The target, a DUF488 domain-containing protein: MDIRLKRAYDHAARSDGPRILVDRIWPRGVAKEDADIAHWLKGLAPSSELRKWFGHDPDRWPGFRDRYFKELKSDGAAEDLDLFRQILKEHKRVTLVFAAKDTDHNNAVALRDFALSDQL

The starting binder, a nanobody (VHH): QLQLVESGGGLVQAGGSMRLSCAASGTLSIYAVGWHRQAPGKQRELVARILISTTKYDDSVKGRFTISRDNTKNTVYLQMNSLKVEDTAVYYCAANTYVSGGGPPLKSYWGQGTQVTVSS

Predicted starting complex, target first:
Amino acid sequence: MDIRLKRAYDHAARSDGPRILVDRIWPRGVAKEDADIAHWLKGLAPSSELRKWFGHDPDRWPGFRDRYFKELKSDGAAEDLDLFRQILKEHKRVTLVFAAKDTDHNNAVALRDFALSDQL
Amino acid sequence: QLQLVESGGGLVQAGGSMRLSCAASGTLSIYAVGWHRQAPGKQRELVARILISTTKYDDSVKGRFTISRDNTKNTVYLQMNSLKVEDTAVYYCAANTYVSGGGPPLKSYWGQGTQVTVSS
Repeated sequence: MDIRLKRAYDHAARSDGPRILVDRIWPRGVAKEDADIAHWLKGLAPSSELRKWFGHDPDRWPGFRDRYFKELKSDGAAEDLDLFRQILKEHKRVTLVFAAKDTDHNNAVALRDFALSDQL
Repeated sequence: QLQLVESGGGLVQAGGSMRLSCAASGTLSIYAVGWHRQAPGKQRELVARILISTTKYDDSVKGRFTISRDNTKNTVYLQMNSLKVEDTAVYYCAANTYVSGGGPPLKSYWGQGTQVTVSS
């Protein structure tokens, strides 16, 4: 299982496999026809409350991960998580697409961690 | 480029049954797959959709039509029972990128359509 991460503002490539947007809002300034997004899974995005609380503060990263994992296990994410599992079963590589500037501490990193753990 | 081919249409008497098939040139399991119909002089409308195990039906066909999927054959079916003259239409299969919350798909693949004619 190869799960890649790429900012929405970076060039899409065929080697990305299916490209899955995991943000709640479409990345500003990115044309939909150019983004080559296979699925936009808004149910996998963190809640607005959690995103605001996190504020991209690295000191809050462990707390963000813990709360985000709980959100992924909730009924609100269930349908999108089921589709995500199916995509991962059928493709050798997927790329999670996200808008955040911090490439180390963002929702796509946390989602990959969740998927690579036994919690998926 | 995903290709879709519908089959199974034709002439049937009111009250009868018919099964449509949508065969895909590649994996369907990651798409929202739907049947649409267009009656003469009307706009194309969604009849039924399947995403993983979740199904959705137009109210006019609920209880009479059943959408199902065979992942081993990359095929989606529409079982149509208790057919009415009002069901007469060209039926199209579509595979759509999934966008959570019911937004328009980012990309759609369509079949050529198959005519269903229900006579009284």

The site combined a stretch of the target from I37 to G43, mostly loop, with a helical face where L83 and I87 lay among the acidic E79, D80, D82 and E90. The nanobody's CDR3 ran along the first, while CDR1 and CDR2 reached the helix. Numbering is sequential along each chain, with no antibody scheme. All structures and effects came from comparing computed models of the interface; nothing was measured.

## Trial 1: S100M

Binder S100, in CDR3, hydrogen-bonded to the target's D80 and the backbone of W40 and K42, and lay against L41 and K42. Given S100M, the model expected greatly diminished binding relative to the starting design, which stayed the incumbent. The nanobody could no longer be placed reliably, perhaps because methionine is longer and has no hydroxyl.

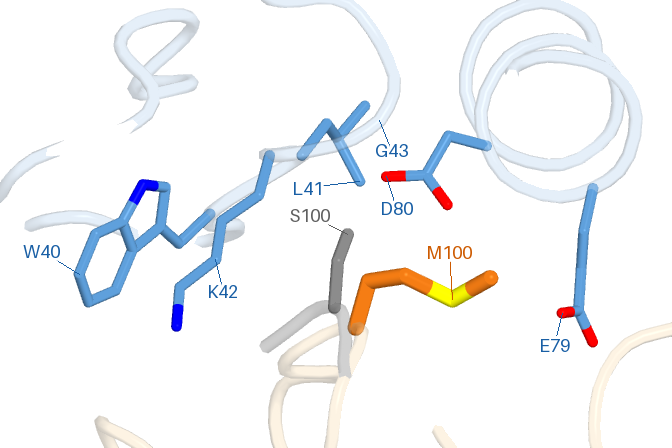
S100M, with the old side chain gray, the new one orange, and target residues including W40, K42 and D80 blue. Dashes in these pictures mark polar contacts in a single prediction; a bond that most other predictions lack is treated as absent in the text.

## Trial 2: I30L

In CDR1, I30 touched target H39, I87 and H91, and its backbone hydrogen-bonded to H39. With I30L, predicted binding improved over the incumbent, and the mutation was kept. Leucine met target P18 instead, while binder L106 gained target W40 and binder S100 stopped packing against K42. These exchanges did not obviously explain the gain.

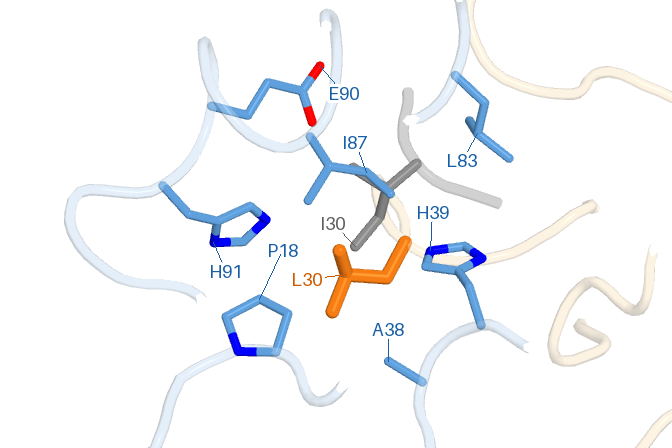
I30L with target P18, H39, I87 and H91.

## Trial 3: L30Y

Binder L30, resting on target P18, became tyrosine. With this mutation applied, binding was predicted to stay about flat, so leucine remained. In a shifted pose, tyrosine lay against target H39, Q86, I87 and E90 and hydrogen-bonded to H91. Binder Y98 gained target E79 but lost its backbone pairing with W40, so gains and losses may have cancelled.

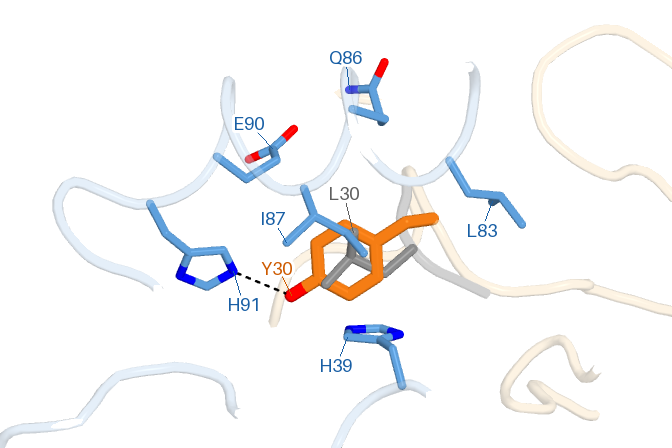
L30Y near target H39, E90 and H91, with the old binder laid onto the new pose.

## Trial 4: Y98A

Y98, in CDR3, packed against target L41 and L83 and paired backbone to backbone with W40. Given Y98A, expected binding was much weaker, and tyrosine stayed. No dependable pose emerged. Alanine can make the same backbone bonds, which suggested that the missing side-chain bulk mattered.

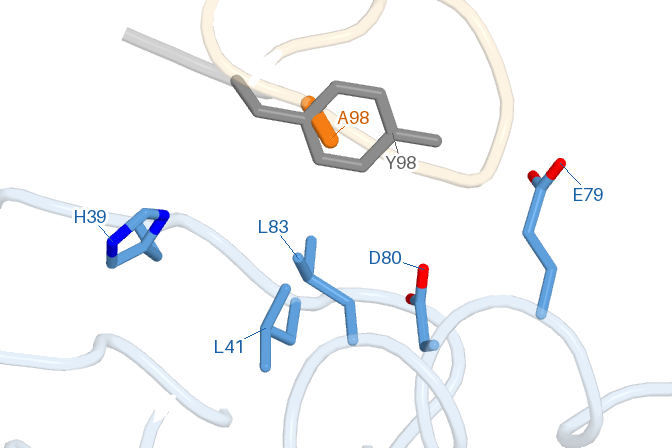
Y98A with target H39, L41 and L83.

## Trial 5: L51K and Y98D

Both L51 in CDR2 and Y98 in CDR3 touched target L83, and Y98 also met L41 and W40. With L51K and Y98D together, predicted binding deteriorated sharply, and neither was kept. The model found no convincing arrangement. Putting charges against a leucine was plausibly costly, but the two effects could not be separated.

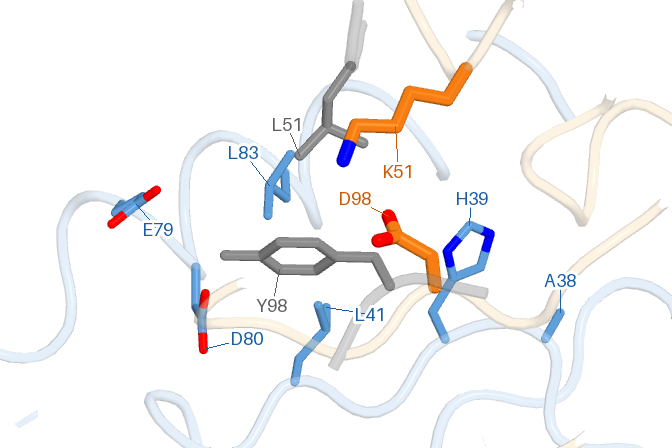
L51K and Y98D with target L41, E79, D80 and L83.

## Trial 6: S100Y

Binder S100, still bonded to target D80 and the W40 and K42 backbone, became tyrosine. With that change, modelled binding went far down, and serine stayed. The pose was uncertain. Tyrosine has a hydroxyl, but probably held it too far out to replace serine's.

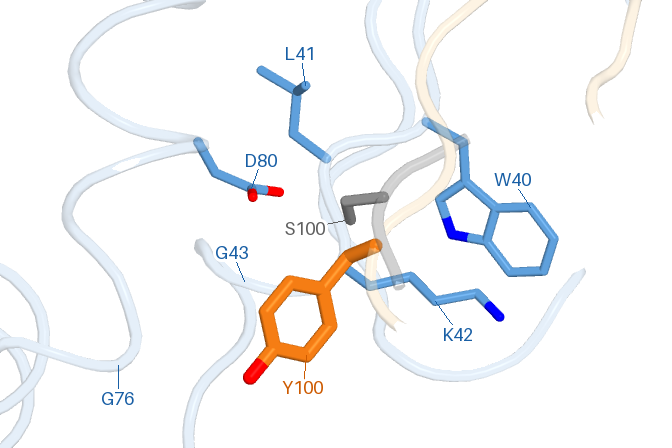
S100Y with target W40, K42 and D80.

## Trial 7: T97N and V99K

In CDR3, T97 grazed target I37 and A38, and V99 rested on W40. Given T97N and V99K, the model expected severely diminished binding, and both were dropped. There was no trustworthy pose to inspect. Each mutation removed a β-branched residue, a type that suits extended backbone, and either could have been responsible.

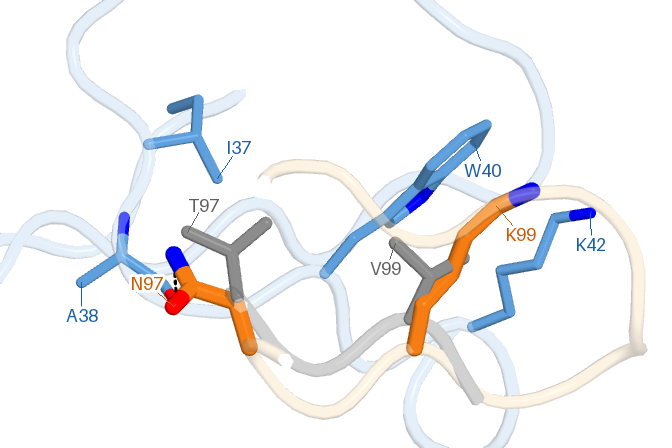
T97N and V99K with target I37, A38, W40 and K42.

## Trial 8: S100W

Tryptophan replaced binder S100, the hydrogen-bond partner of target W40, K42 and D80. Predicted binding deteriorated badly versus the incumbent, which stood. As with methionine and tyrosine, the model could not settle on a pose, suggesting that this spot needed a small polar side chain.

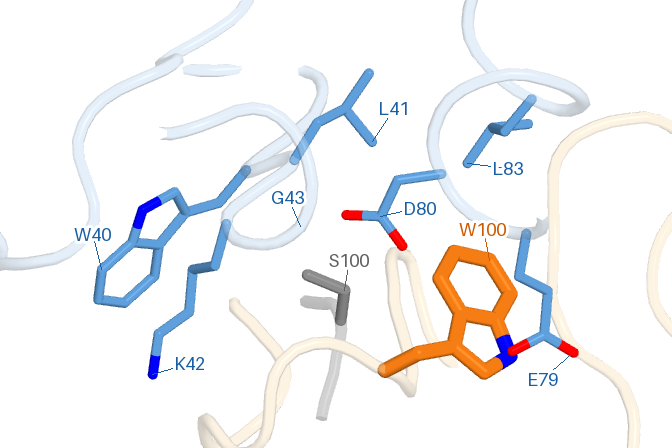
S100W with target W40, K42, D80 and L83.

## Trial 9: Y98V

Binder Y98, lying against target L41 and L83 and paired with W40, became valine. Binding was predicted to stay roughly level, and tyrosine was retained. Valine paired with the backbone of target A38 and W40 and touched H39, while binder S100 picked up target L41. Set beside alanine, this suggested that some hydrophobic bulk was needed, though not a ring.

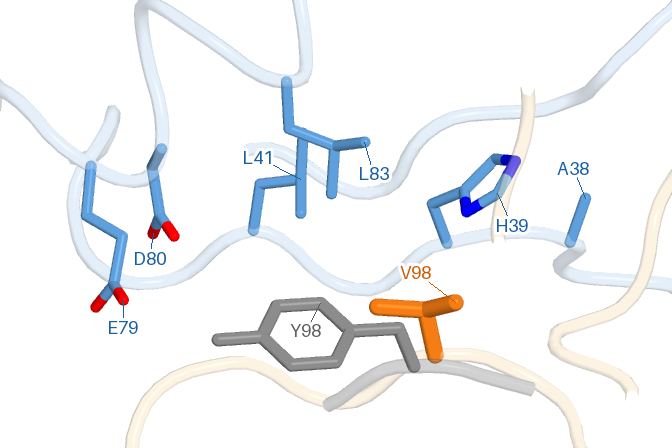
Y98V with target A38, H39, L41 and L83.

## Trial 10: G103S

G103, in CDR3, had no consistent contact with the target. Given G103S, the model expected improved binding, and this became the incumbent. The serine hydrogen-bonded to target K42, a likely source of the gain, and replacing glycine may also have steadied the loop.

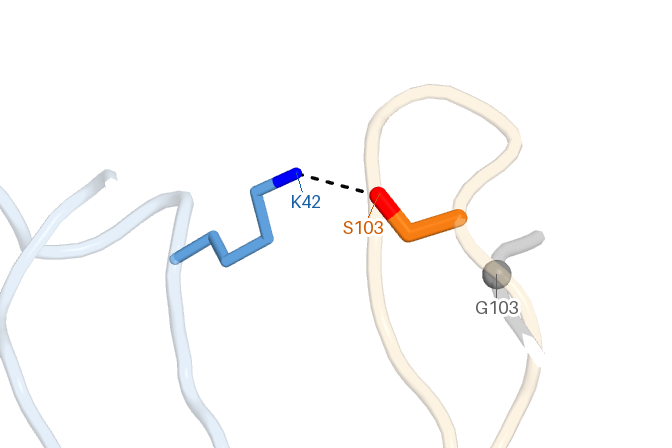
G103S with target K42.

## Trial 11: T97V and S103T

Binder T97 only brushed target A38, while binder S103 bonded to K42. With T97V and S103T, predicted binding improved over the incumbent, and both were carried forward. V97 lightly touched target A38 and H39; T103 kept the K42 bond and added packing against W40. Binder Y98 lost target L83, and binder L106 lost I37. Threonine's extra methyl may have helped, but neither mutation was tested alone.

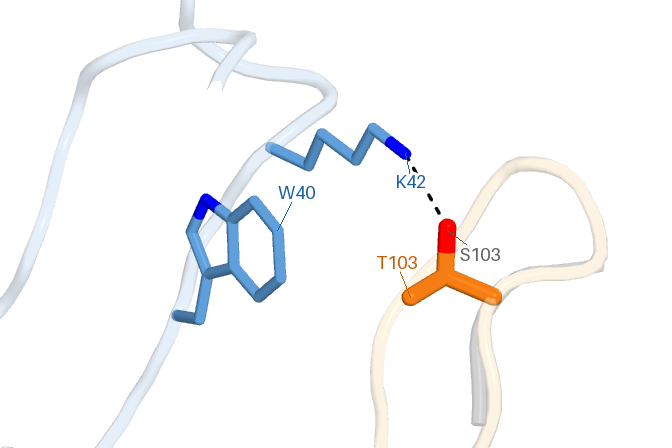
S103T with target W40 and K42.

## Trial 12: I52V

In CDR2, I52 sat against D82, L83 and Q86 of the target helix. When it was shortened to valine, computed binding went up, and the mutation was kept. V52 held D82 and L83, while binder L51 gained target L83 and binder T54 gained E79. The smaller side chain may have let CDR2 settle closer to the helix.

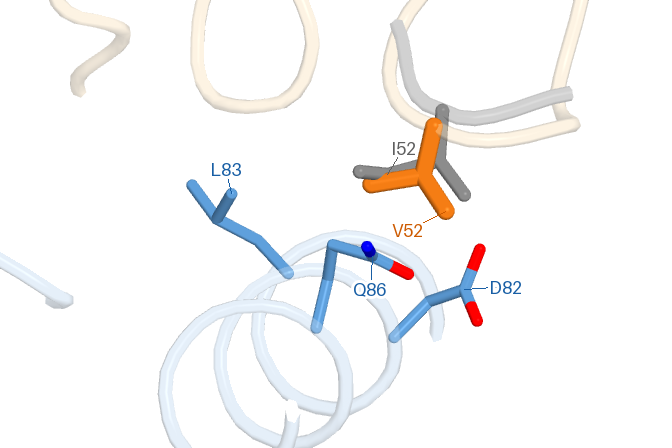
I52V with target D82, L83 and Q86.

## Trial 13: V97A

Binder V97 made only glancing contact with target A38 and H39. Given V97A, the model expected far weaker binding, so valine stayed. Alanine still grazed A38, and binder T54 lost target E79, changes that hardly explained the drop. Threonine and valine had both been tolerated, so β-branching here may have supported the shape of CDR3.

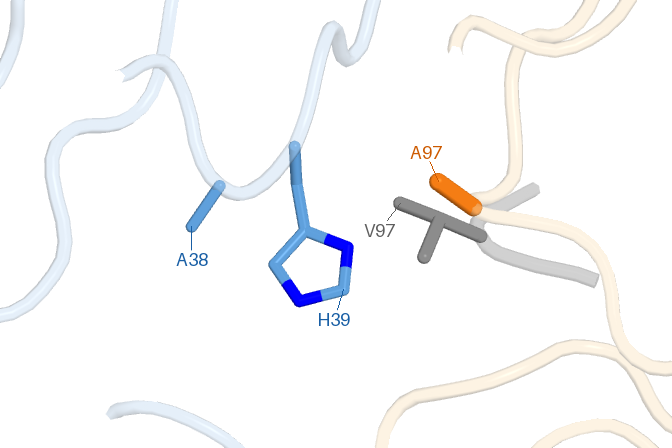
V97A with target A38 and H39.

## Trial 14: V52F

Binder V52, against target D82 and L83, became phenylalanine. Predicted binding deteriorated steeply, and the incumbent stood. The pose shifted, putting the ring on target H39, Q86, I87 and E90. Binder L30 stopped packing against H39 and L83 and moved toward P18 and H91, and binder S29 lost its bond to E90. The ring was apparently too large for a spot that took isoleucine or valine, and displaced CDR1.

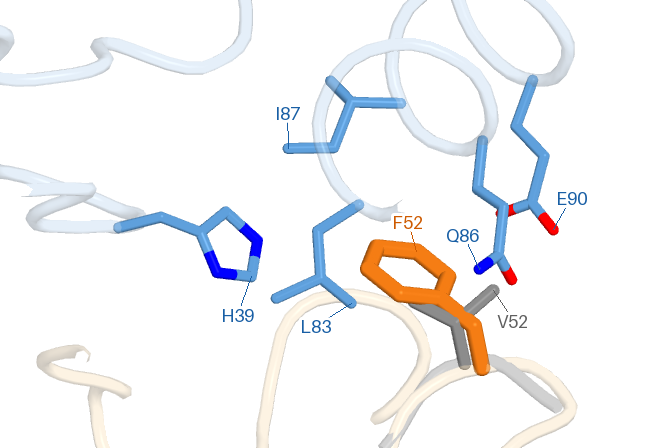
V52F near target H39, Q86, I87 and E90, with the old binder laid onto the new pose.

## Trial 15: R49Q

R49, in CDR2, formed a salt bridge with target E79. With R49Q applied, modelled binding fell a long way, and arginine was retained. Glutamine found no lasting partner, the pose moved, and binder S29 again lost target E90. The charge pair had probably helped position the nanobody on the helix.

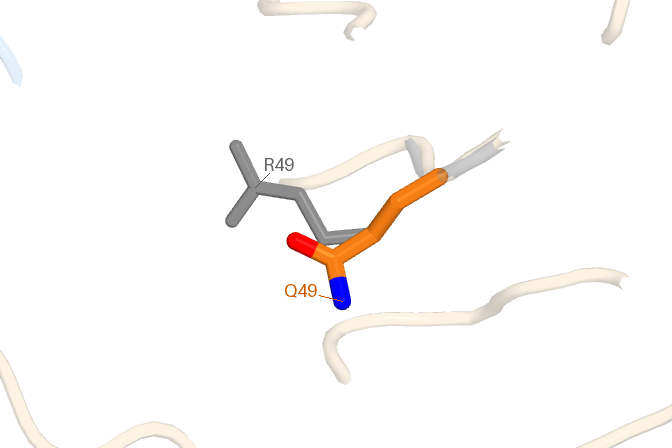
R49Q, with the old binder laid onto the new pose.

## Trial 16: R49N

The same binder arginine, paired with target E79, became asparagine. Given R49N, the model expected greatly diminished binding, and the incumbent stayed. Asparagine made no stable contact. Binder L30 left target L83, Q86 and E90 for P18, although binder Y98 regained W40 and L41. Both neutral amides fared poorly, pointing to a need for arginine's charge, its reach, or both.

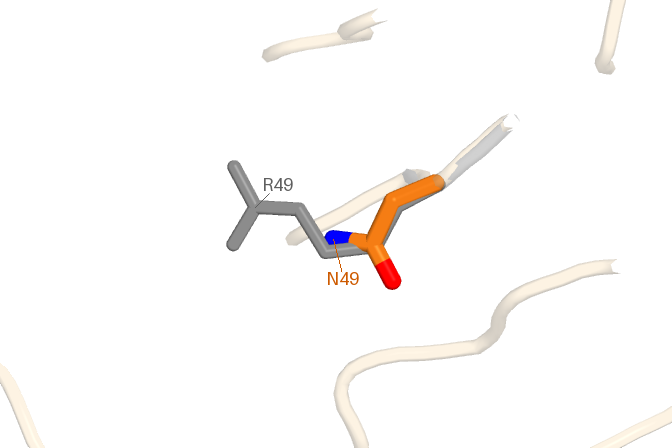
R49N, with the old binder laid onto the new pose.

## The final design

The best design came from trial 12 and carried I30L, I52V, T97V and G103T. It was predicted to bind far better than the start, with a confidently modelled interface.

Its sequence: QLQLVESGGGLVQAGGSMRLSCAASGTLSLYAVGWHRQAPGKQRELVARILVSTTKYDDSVKGRFTISRDNTKNTVYLQMNSLKVEDTAVYYCAANVYVSGGTPPLKSYWGQGTQVTVSS

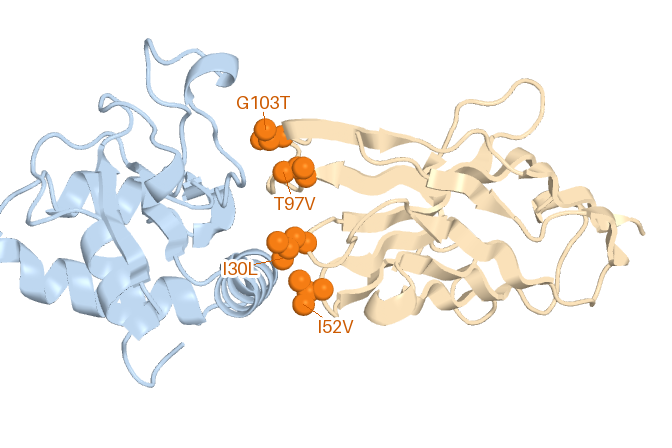
The final complex, with the target pale blue, the binder pale orange, and side chains that differ from the start as orange spheres.

## What the predictions favored

On the target helix, the predictions favored aliphatic packing bordered by polar partners for the acids. Binder L30, L51 and V52 gathered around target L83, with leucine preferred to isoleucine at 30 and valine the best tried at 52. Target E79 took salt bridges from binder R49 and K56 and a hydrogen bond from Y98, while binder S29 bonded to target E90. K56 and S29 were never varied.

In CDR3, they favored serine at 100, which ended up bonded to target D80 and the G43 backbone, and a small hydroxyl-bearing residue at 103 for target K42. Binder V99, T103 and L106 covered target W40. Position 97 appeared to need a β-branched side chain, and 98 some hydrophobic bulk, from either tyrosine or valine.

The predictions argued against large side chains at binder position 100, phenylalanine at 52, alanine at 97 or 98, and neutral amides at 49. New charges facing target L83 or W40 also looked unfavorable, though they were tried only in paired mutations.